The binder, an antibody Fv, covers an exposed β-strand of an archaeal KEOPS complex subunit, along with neighbouring loops and helices. This surface mixes hydrophobic patches with many acidic side chains.

Target sequence: MGEQEYEVEITHEGEEEVLRKFLAAMPNFGDNGSKIVAEISNNILRIKITAGDIKTIRSLGDKVMVAMAEIEDSL

Starting design: VH: EVQLVESGGGVVQPGGSLRLSCAASGFLFFLLAMHWVRQAPGKGLEWVSVIWAGGGRTYYADSVKGRFSISRDDSKNSLYLQMNSLRTEDTALYYCAKGQRIIFRIGNRTIETEDVWGQGTTVTVSS VL: QSVLTQPPSASGTPGQRVTISCSGSSSNIGRSNVNWYQQLPGTAPKLLIYSNNNRPSGVPDRFSGSKSGTSASLAISGLQSEDEADYYCAATGRRFRVVFGGGTKLTVL

A model of the two together, with the target as the first chain:
Amino acid sequence: MGEQEYEVEITHEGEEEVLRKFLAAMPNFGDNGSKIVAEISNNILRIKITAGDIKTIRSLGDKVMVAMAEIEDSL
Amino acid sequence: EVQLVESGGGVVQPGGSLRLSCAASGFLFFLLAMHWVRQAPGKGLEWVSVIWAGGGRTYYADSVKGRFSISRDDSKNSLYLQMNSLRTEDTALYYCAKGQRIIFRIGNRTIETEDVWGQGTTVTVSS
Amino acid sequence: QSVLTQPPSASGTPGQRVTISCSGSSSNIGRSNVNWYQQLPGTAPKLLIYSNNNRPSGVPDRFSGSKSGTSASLAISGLQSEDEADYYCAATGRRFRVVFGGGTKLTVL
């Protein structure tokens, strides 16, 4: 049946200079049906994860959270 | 409807152990960090512990470190707190809470979840 | 002692505006966002304000939050008798660790 498109948005708030460190650490993904897109606006880092299945959402979410943790540990 | 239900509280003597459970429903549990927060009778809120999504990272308040262990089972949408070497100052109402907002979309349908706390389970440590 | 300092009590009459302060430091409020929780008697805490000044769905606009430097404030305008509750500020720091204020008991006279 129709693969549904799943999307999760995670936000992280802070000083823009710090948020740019988080942004630079986000995993790069492109084609093959999944995507992580991140942007900063109004001191909010917004991370959108899209994928065709929930397992991929979880896997990409885990990678985002690990990247966030490593930046937090370096601050 | 987002729901968190704690269980496993009771009365124990100092030095005893208890295991608390929290059953989650109505949201994508596996995407969220989950917390335990406690409130001693007549006192304010005290953060106890957090477990990150995926379960690979856990952090504790100094007052419980080394004695309490937080864990999760994403296949059962359940959060746990193993409490060992209990002390009288651990007496409190223990809440589980989800602490991160997310926006989840399936096709055109949007689900936004807010921070939600359970009703708590009472732990009494007394001789 | 709590890491974040709130006045232990506050009061007002219906229709008035009341503010509740929350004082922290550069290691918490100064580098992280503040949430506010309302706890009605005998109930679990409920999120009232997130990310300094945002209201979740269902929270009336007479509740507002602000943050400046290492301090935060919750304002309640048009005070109503059902606002009588305990109010807690919280800062979510690194690794999702949380610190709470000591709480403020609001009495509506």

Numbering runs sequentially along each chain rather than following an antibody scheme. All structures and outcomes here are computed, not measured.

At the start, heavy-chain CDR-H3 pairs its backbone with target E5, E7 and E9. The other heavy-chain loops lie against the helices, while the light chain reaches target E13 and the C-terminal end.

How does heavy-chain I103Q change affinity for the target?

Prediction: Probably leaves it unchanged, so the starting design stays. This CDR-H3 glutamine gives up the isoleucine's side-chain contact with target E9 but keeps the backbone hydrogen bond to it. The backbone pairing seems to matter more here.

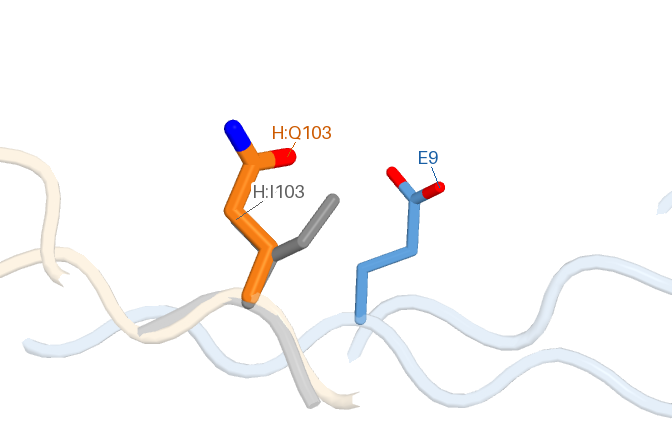
Heavy-chain I103Q beside target E9, with the old side chain gray, the new one orange and target residues blue. Throughout, dashed lines are the polar contacts of just the one model drawn; the discussion ignores those that don't recur across predictions.

Is the heavy-chain I106V variant worth synthesizing if my goal is tighter binding?

Prediction: Yes, likely worth it, and it becomes the best design so far. Valine rests against target Q4 and Y6, as isoleucine did. Elsewhere, heavy-chain W52 gains contact with target M68, and heavy-chain G107 loses its backbone bond to target E5. The smaller, strand-favoring side chain may fit more easily, but the contacts give no clear reason.

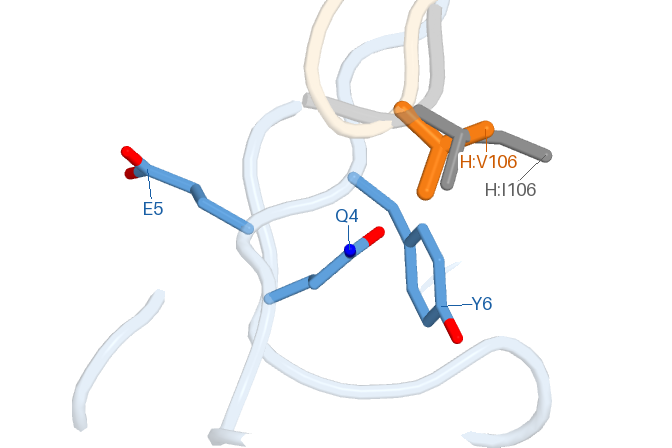
Heavy-chain I106V with target Q4, E5 and Y6.

What binding outcome is expected from light-chain S32N with F96M, relative to the best design so far?

Prediction: Likely much improved, and both are carried forward. In CDR-L1, asparagine grazes target G14 and E15, where serine had no lasting contact. In CDR-L3, methionine takes over from phenylalanine against target H12. Heavy-chain Q100 now hydrogen-bonds to that histidine, and heavy-chain I102 meets target I10. A flexible methionine may let nearby loops settle, though neither substitution is tested alone.

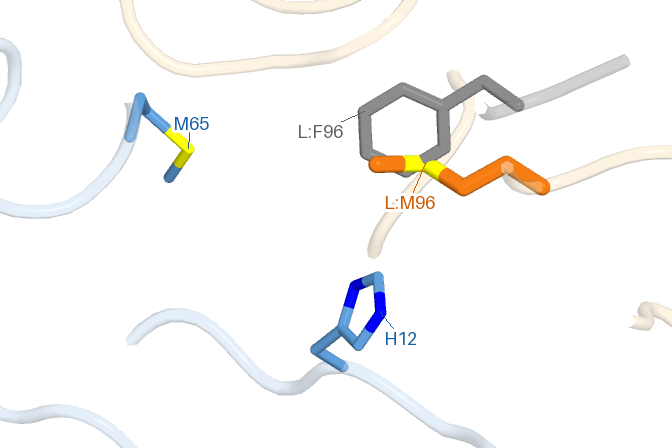
Light-chain F96M with target H12 and M65.

Is the variant with light-chain Y50I and S51I going to bind the target worse?

Prediction: Yes, much worse, so it is dropped. Framework position 50 only brushes target E13 with either side chain. In CDR-L2, however, serine 51 hydrogen-bonded to E13, whereas isoleucine leans on target I44 instead. Depriving a carboxylate of its polar partner is a plausible cost, although losing the tyrosine may contribute.

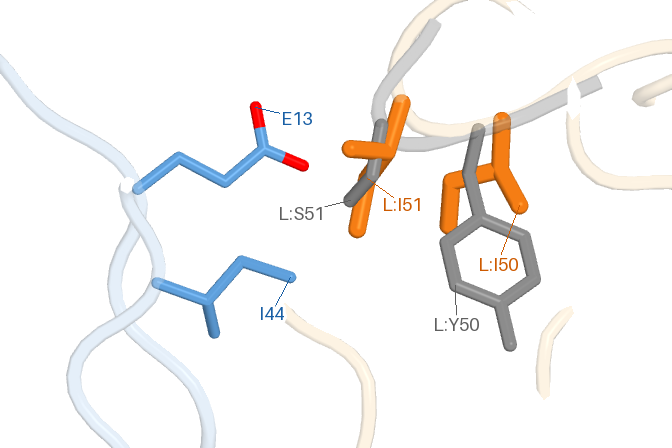
Light-chain Y50I and S51I with target E13 and I44.

Is the variant with heavy-chain F30I and light-chain N32D predicted to be the better binder here?

Prediction: No, far worse, and neither is kept. The CDR-H1 isoleucine touches target I54 as well as R58, which phenylalanine already met, while the aspartate loses the light contact with target G14 and E15. The binder shifts, and heavy-chain W52 leaves target M68 and A69. Repulsion between aspartate and E15 could be responsible, but the two substitutions cannot be separated.

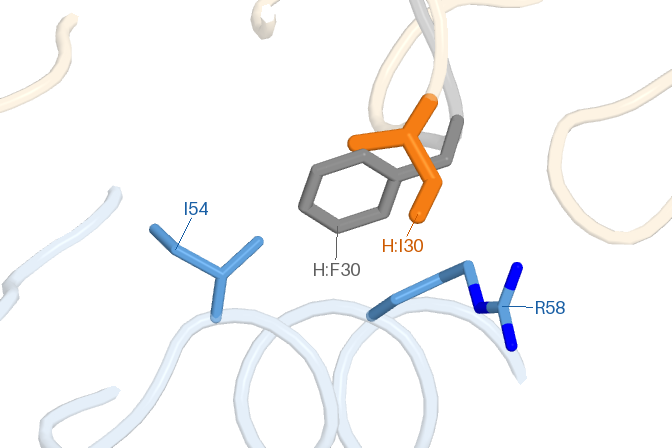
Heavy-chain F30I with target I54 and R58, the old binder laid onto the new pose.

How does heavy-chain R101N change affinity for the target?

Prediction: Probably lowers it sharply, so arginine stays. This CDR-H3 residue paired its backbone with target T11, which asparagine hardly reaches. Heavy-chain Q100 also loses its bond to target H12. Although the lost pairing involves only main-chain atoms, the side chain may help hold the loop in place for it.

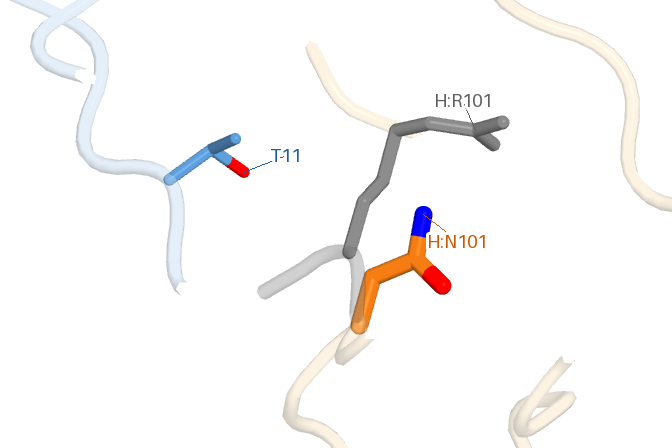
Heavy-chain R101N beside target T11.

Is the heavy-chain Q100M variant worth synthesizing for tighter binding?

Prediction: No, it probably binds much worse and is set aside. Glutamine hydrogen-bonded to target H12, while methionine lies against target M65. Next door, heavy-chain R101 loses its backbone bond to target T11, and heavy-chain I102 leaves target V8. A nonpolar side chain may draw this part of CDR-H3 away from the strand.

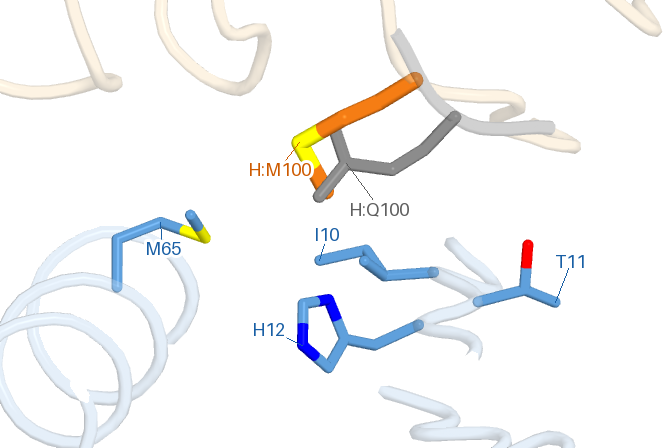
Heavy-chain Q100M with target I10, T11, H12 and M65.

What outcome is expected from heavy-chain Q100N, relative to the best design so far?

Prediction: Likely comparable, and glutamine is retained. The shorter amide also loses the bond to target H12 and just skims target I10 and T11, but heavy-chain R101 still hydrogen-bonds to T11. Set beside methionine, this suggests that a polar residue compatible with the strand pairing matters more than the H12 bond itself.

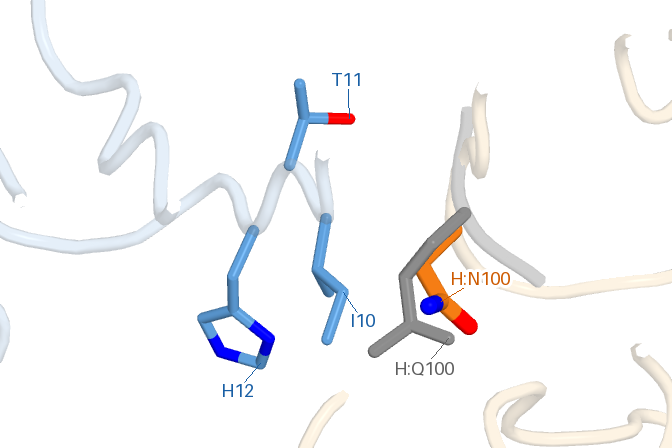
Heavy-chain Q100N with target I10, T11 and H12.

Is the variant with light-chain N32S and M96G going to bind worse?

Prediction: Yes, far worse, and both are discarded. Serine gives up the slight contact with target G14 and E15, and glycine has no side chain to set against target H12. The bonds from heavy-chain Q100 and R101 to target H12 and T11 also disappear. An empty space and a floppier CDR-L3 could explain this, though the serine may share the blame.

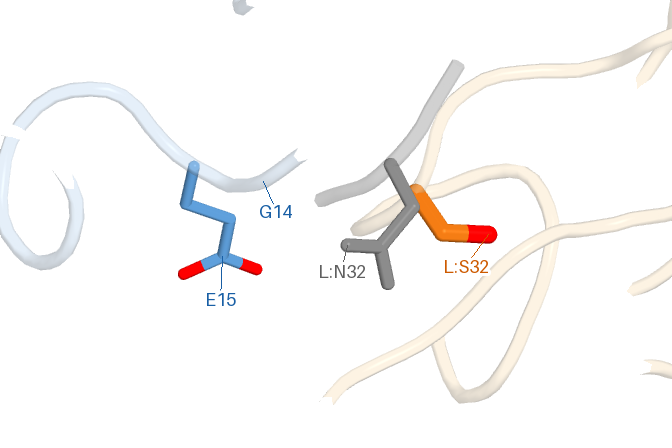
Light-chain N32S with target G14 and E15.

Is the variant with heavy-chain F30W and R105K predicted to be the better binder?

Prediction: No, comparable, so neither is adopted. Tryptophan keeps the contact with target R58 and extends to target I57, with no evident benefit. In CDR-H3, lysine preserves arginine's backbone bond, side-chain contact and salt bridge with target E7. Both substitutions conserve the original chemistry.

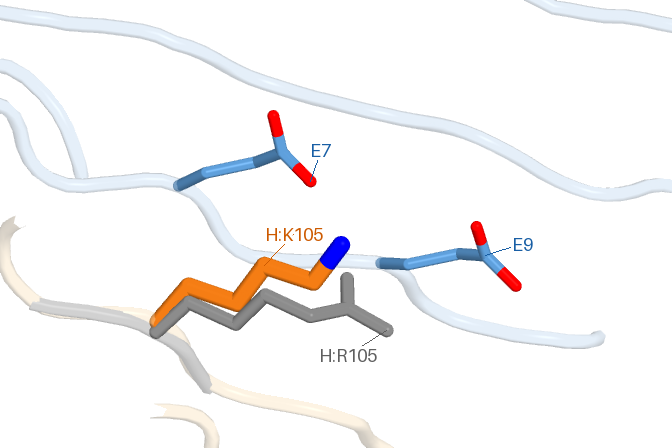
Heavy-chain R105K with target E7 and E9.

How does heavy-chain R105S with light-chain N32A change affinity?

Prediction: Probably leaves it unchanged, and the best design so far stands. Serine loses the salt bridge and side-chain contact with target E7 but holds the backbone bond. Alanine brushes target N43 in place of G14 and E15. Unless their effects cancel, neither the salt bridge nor the asparagine is essential.

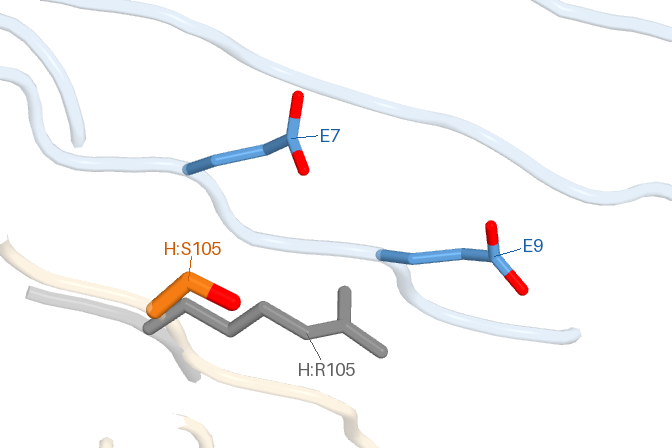
Heavy-chain R105S with target E7 and E9.

Is the light-chain T92P variant worth synthesizing for tighter binding?

Prediction: Yes, likely worth it, and it becomes the best design so far. Threonine had no consistent target contact, whereas proline sits against target E13. Heavy-chain Q100 switches its hydrogen bond from target H12 to the backbone of T11, and heavy-chain L31 gains contact with target I57. The proline ring may both add contact and stiffen CDR-L3 in a useful shape.

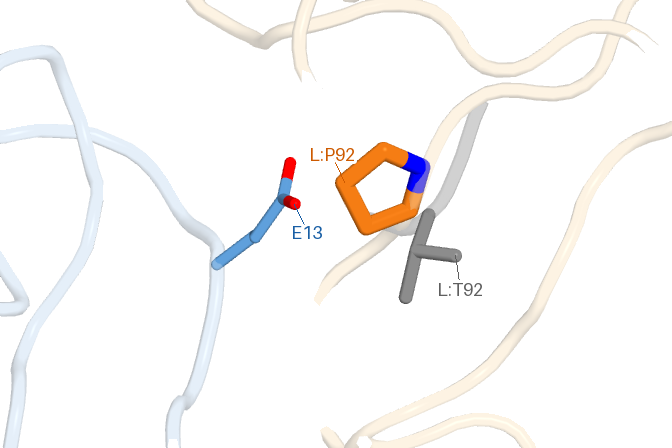
Light-chain T92P beside target E13.

What outcome is expected from heavy-chain W52R, relative to the best design so far?

Prediction: Likely severely impaired, so tryptophan remains. Its broad ring in CDR-H2 covered target M65, M68, A69 and E72. Arginine keeps A69 and forms a salt bridge with E72, but leaves the methionines, and heavy-chain Q100 and R101 lose their bonds to target T11. An exposed charge pair is apparently a poor trade for covering this hydrophobic helix face.

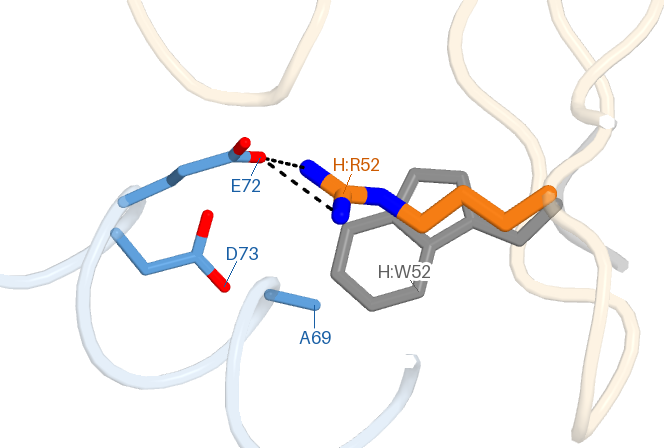
Heavy-chain W52R with target A69, E72 and D73, the old binder laid onto the new pose.

Is the light-chain R31N variant going to bind worse?

Prediction: No, about equally, and it is not carried forward. In CDR-L1, asparagine loses arginine's salt bridge with target E15, yet still lies against that residue and keeps the backbone hydrogen bond to target N43. The charge seems to add little.

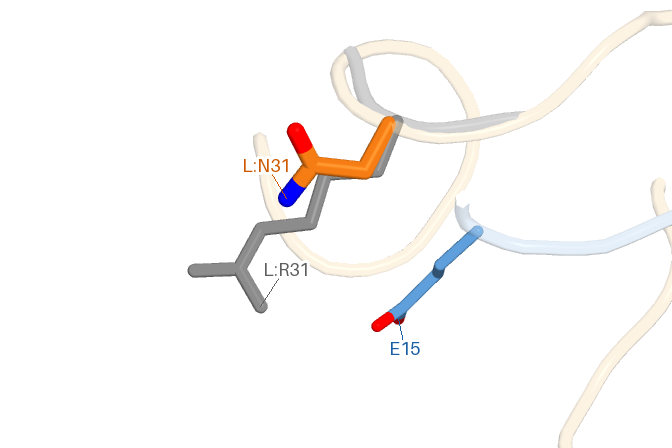
Light-chain R31N beside target E15.

Is the variant with heavy-chain R101Y and light-chain P92Y predicted to be the better binder?

Prediction: No, far worse, and both are rejected. Neither tyrosine holds any stable contact, so the backbone pairing with target T11 and the proline's contact with target E13 are gone. Light-chain R31 and N32 also lose their bonds to target N43 and E15. Bulky rings may displace the loops, and the result echoes heavy-chain R101N, but either substitution could be the cause.

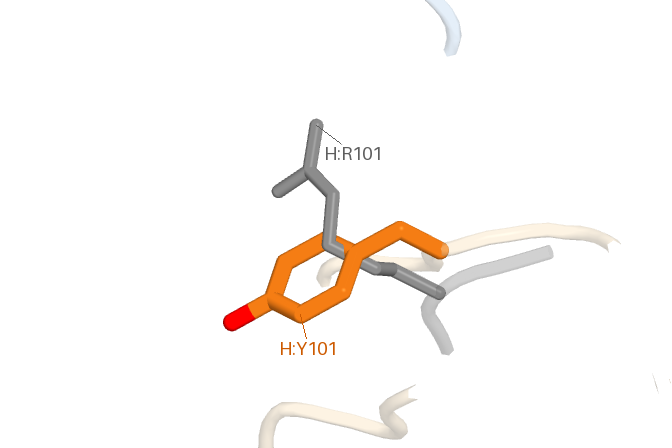
Heavy-chain R101Y, the old binder laid onto the new pose, with no target residue close enough to draw.

How does heavy-chain R105K on its own change affinity?

Prediction: Probably leaves it unchanged, and arginine is kept. Lysine again reproduces the backbone bond, side-chain contact and salt bridge with target E7, so the two cations appear interchangeable here.

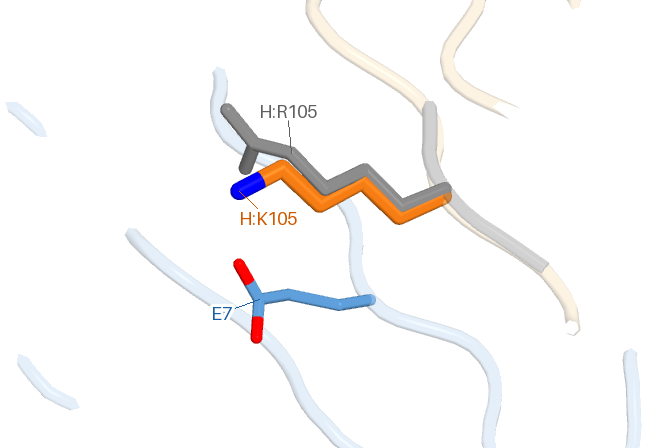
Heavy-chain R105K beside target E7.

The best design overall carries heavy-chain I106V and light-chain S32N, T92P and F96M. It is predicted to bind far better than the starting design, with a confidently modelled interface.

Final design: VH: EVQLVESGGGVVQPGGSLRLSCAASGFLFFLLAMHWVRQAPGKGLEWVSVIWAGGGRTYYADSVKGRFSISRDDSKNSLYLQMNSLRTEDTALYYCAKGQRIIFRVGNRTIETEDVWGQGTTVTVSS VL: QSVLTQPPSASGTPGQRVTISCSGSSSNIGRNNVNWYQQLPGTAPKLLIYSNNNRPSGVPDRFSGSKSGTSASLAISGLQSEDEADYYCAAPGRRMRVVFGGGTKLTVL

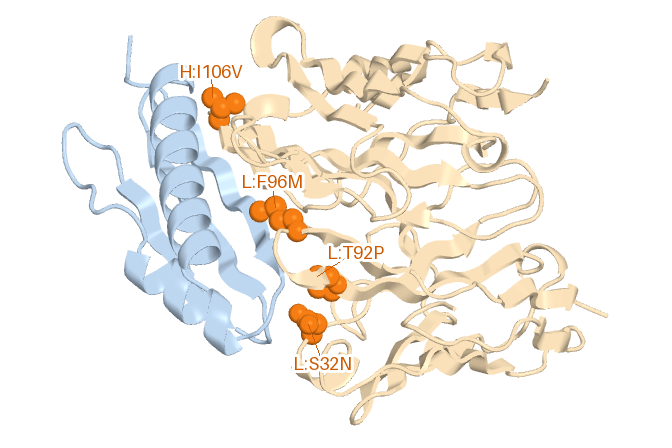
The final complex, with the target pale blue, the binder pale orange and side chains that differ from the start as orange spheres.

Above all, the predictions favor a CDR-H3 that runs alongside the target's strand, with heavy-chain positions 101, 103 and 105 pairing their backbones with target T11, E9 and E7. Arginine is preferred at 101 and an amide at 100, while 103 and 105 tolerate more variety. Hydrophobic heavy-chain I102, F104 and V106 cover target Y6, V8 and I10. On the helices, the favored arrangement has an aromatic at heavy-chain 30 against target R58 and tryptophan at heavy-chain 52 over target M65, M68 and A69.

On the light chain, the predictions favor proline at 92 against target E13 and, from paired substitutions only, methionine at 96 against target H12 and a hydrogen-bonding serine at 51. Light-chain 32 appears to accept a small neutral residue.

They disfavor changes that loosen the pairing with target T11 or trade hydrophobic cover for a charge pair and, less certainly, an acidic residue near target E15 or glycine at light-chain 96. Despite the acidic surface, the salt bridges to target E7 and E15 look dispensable.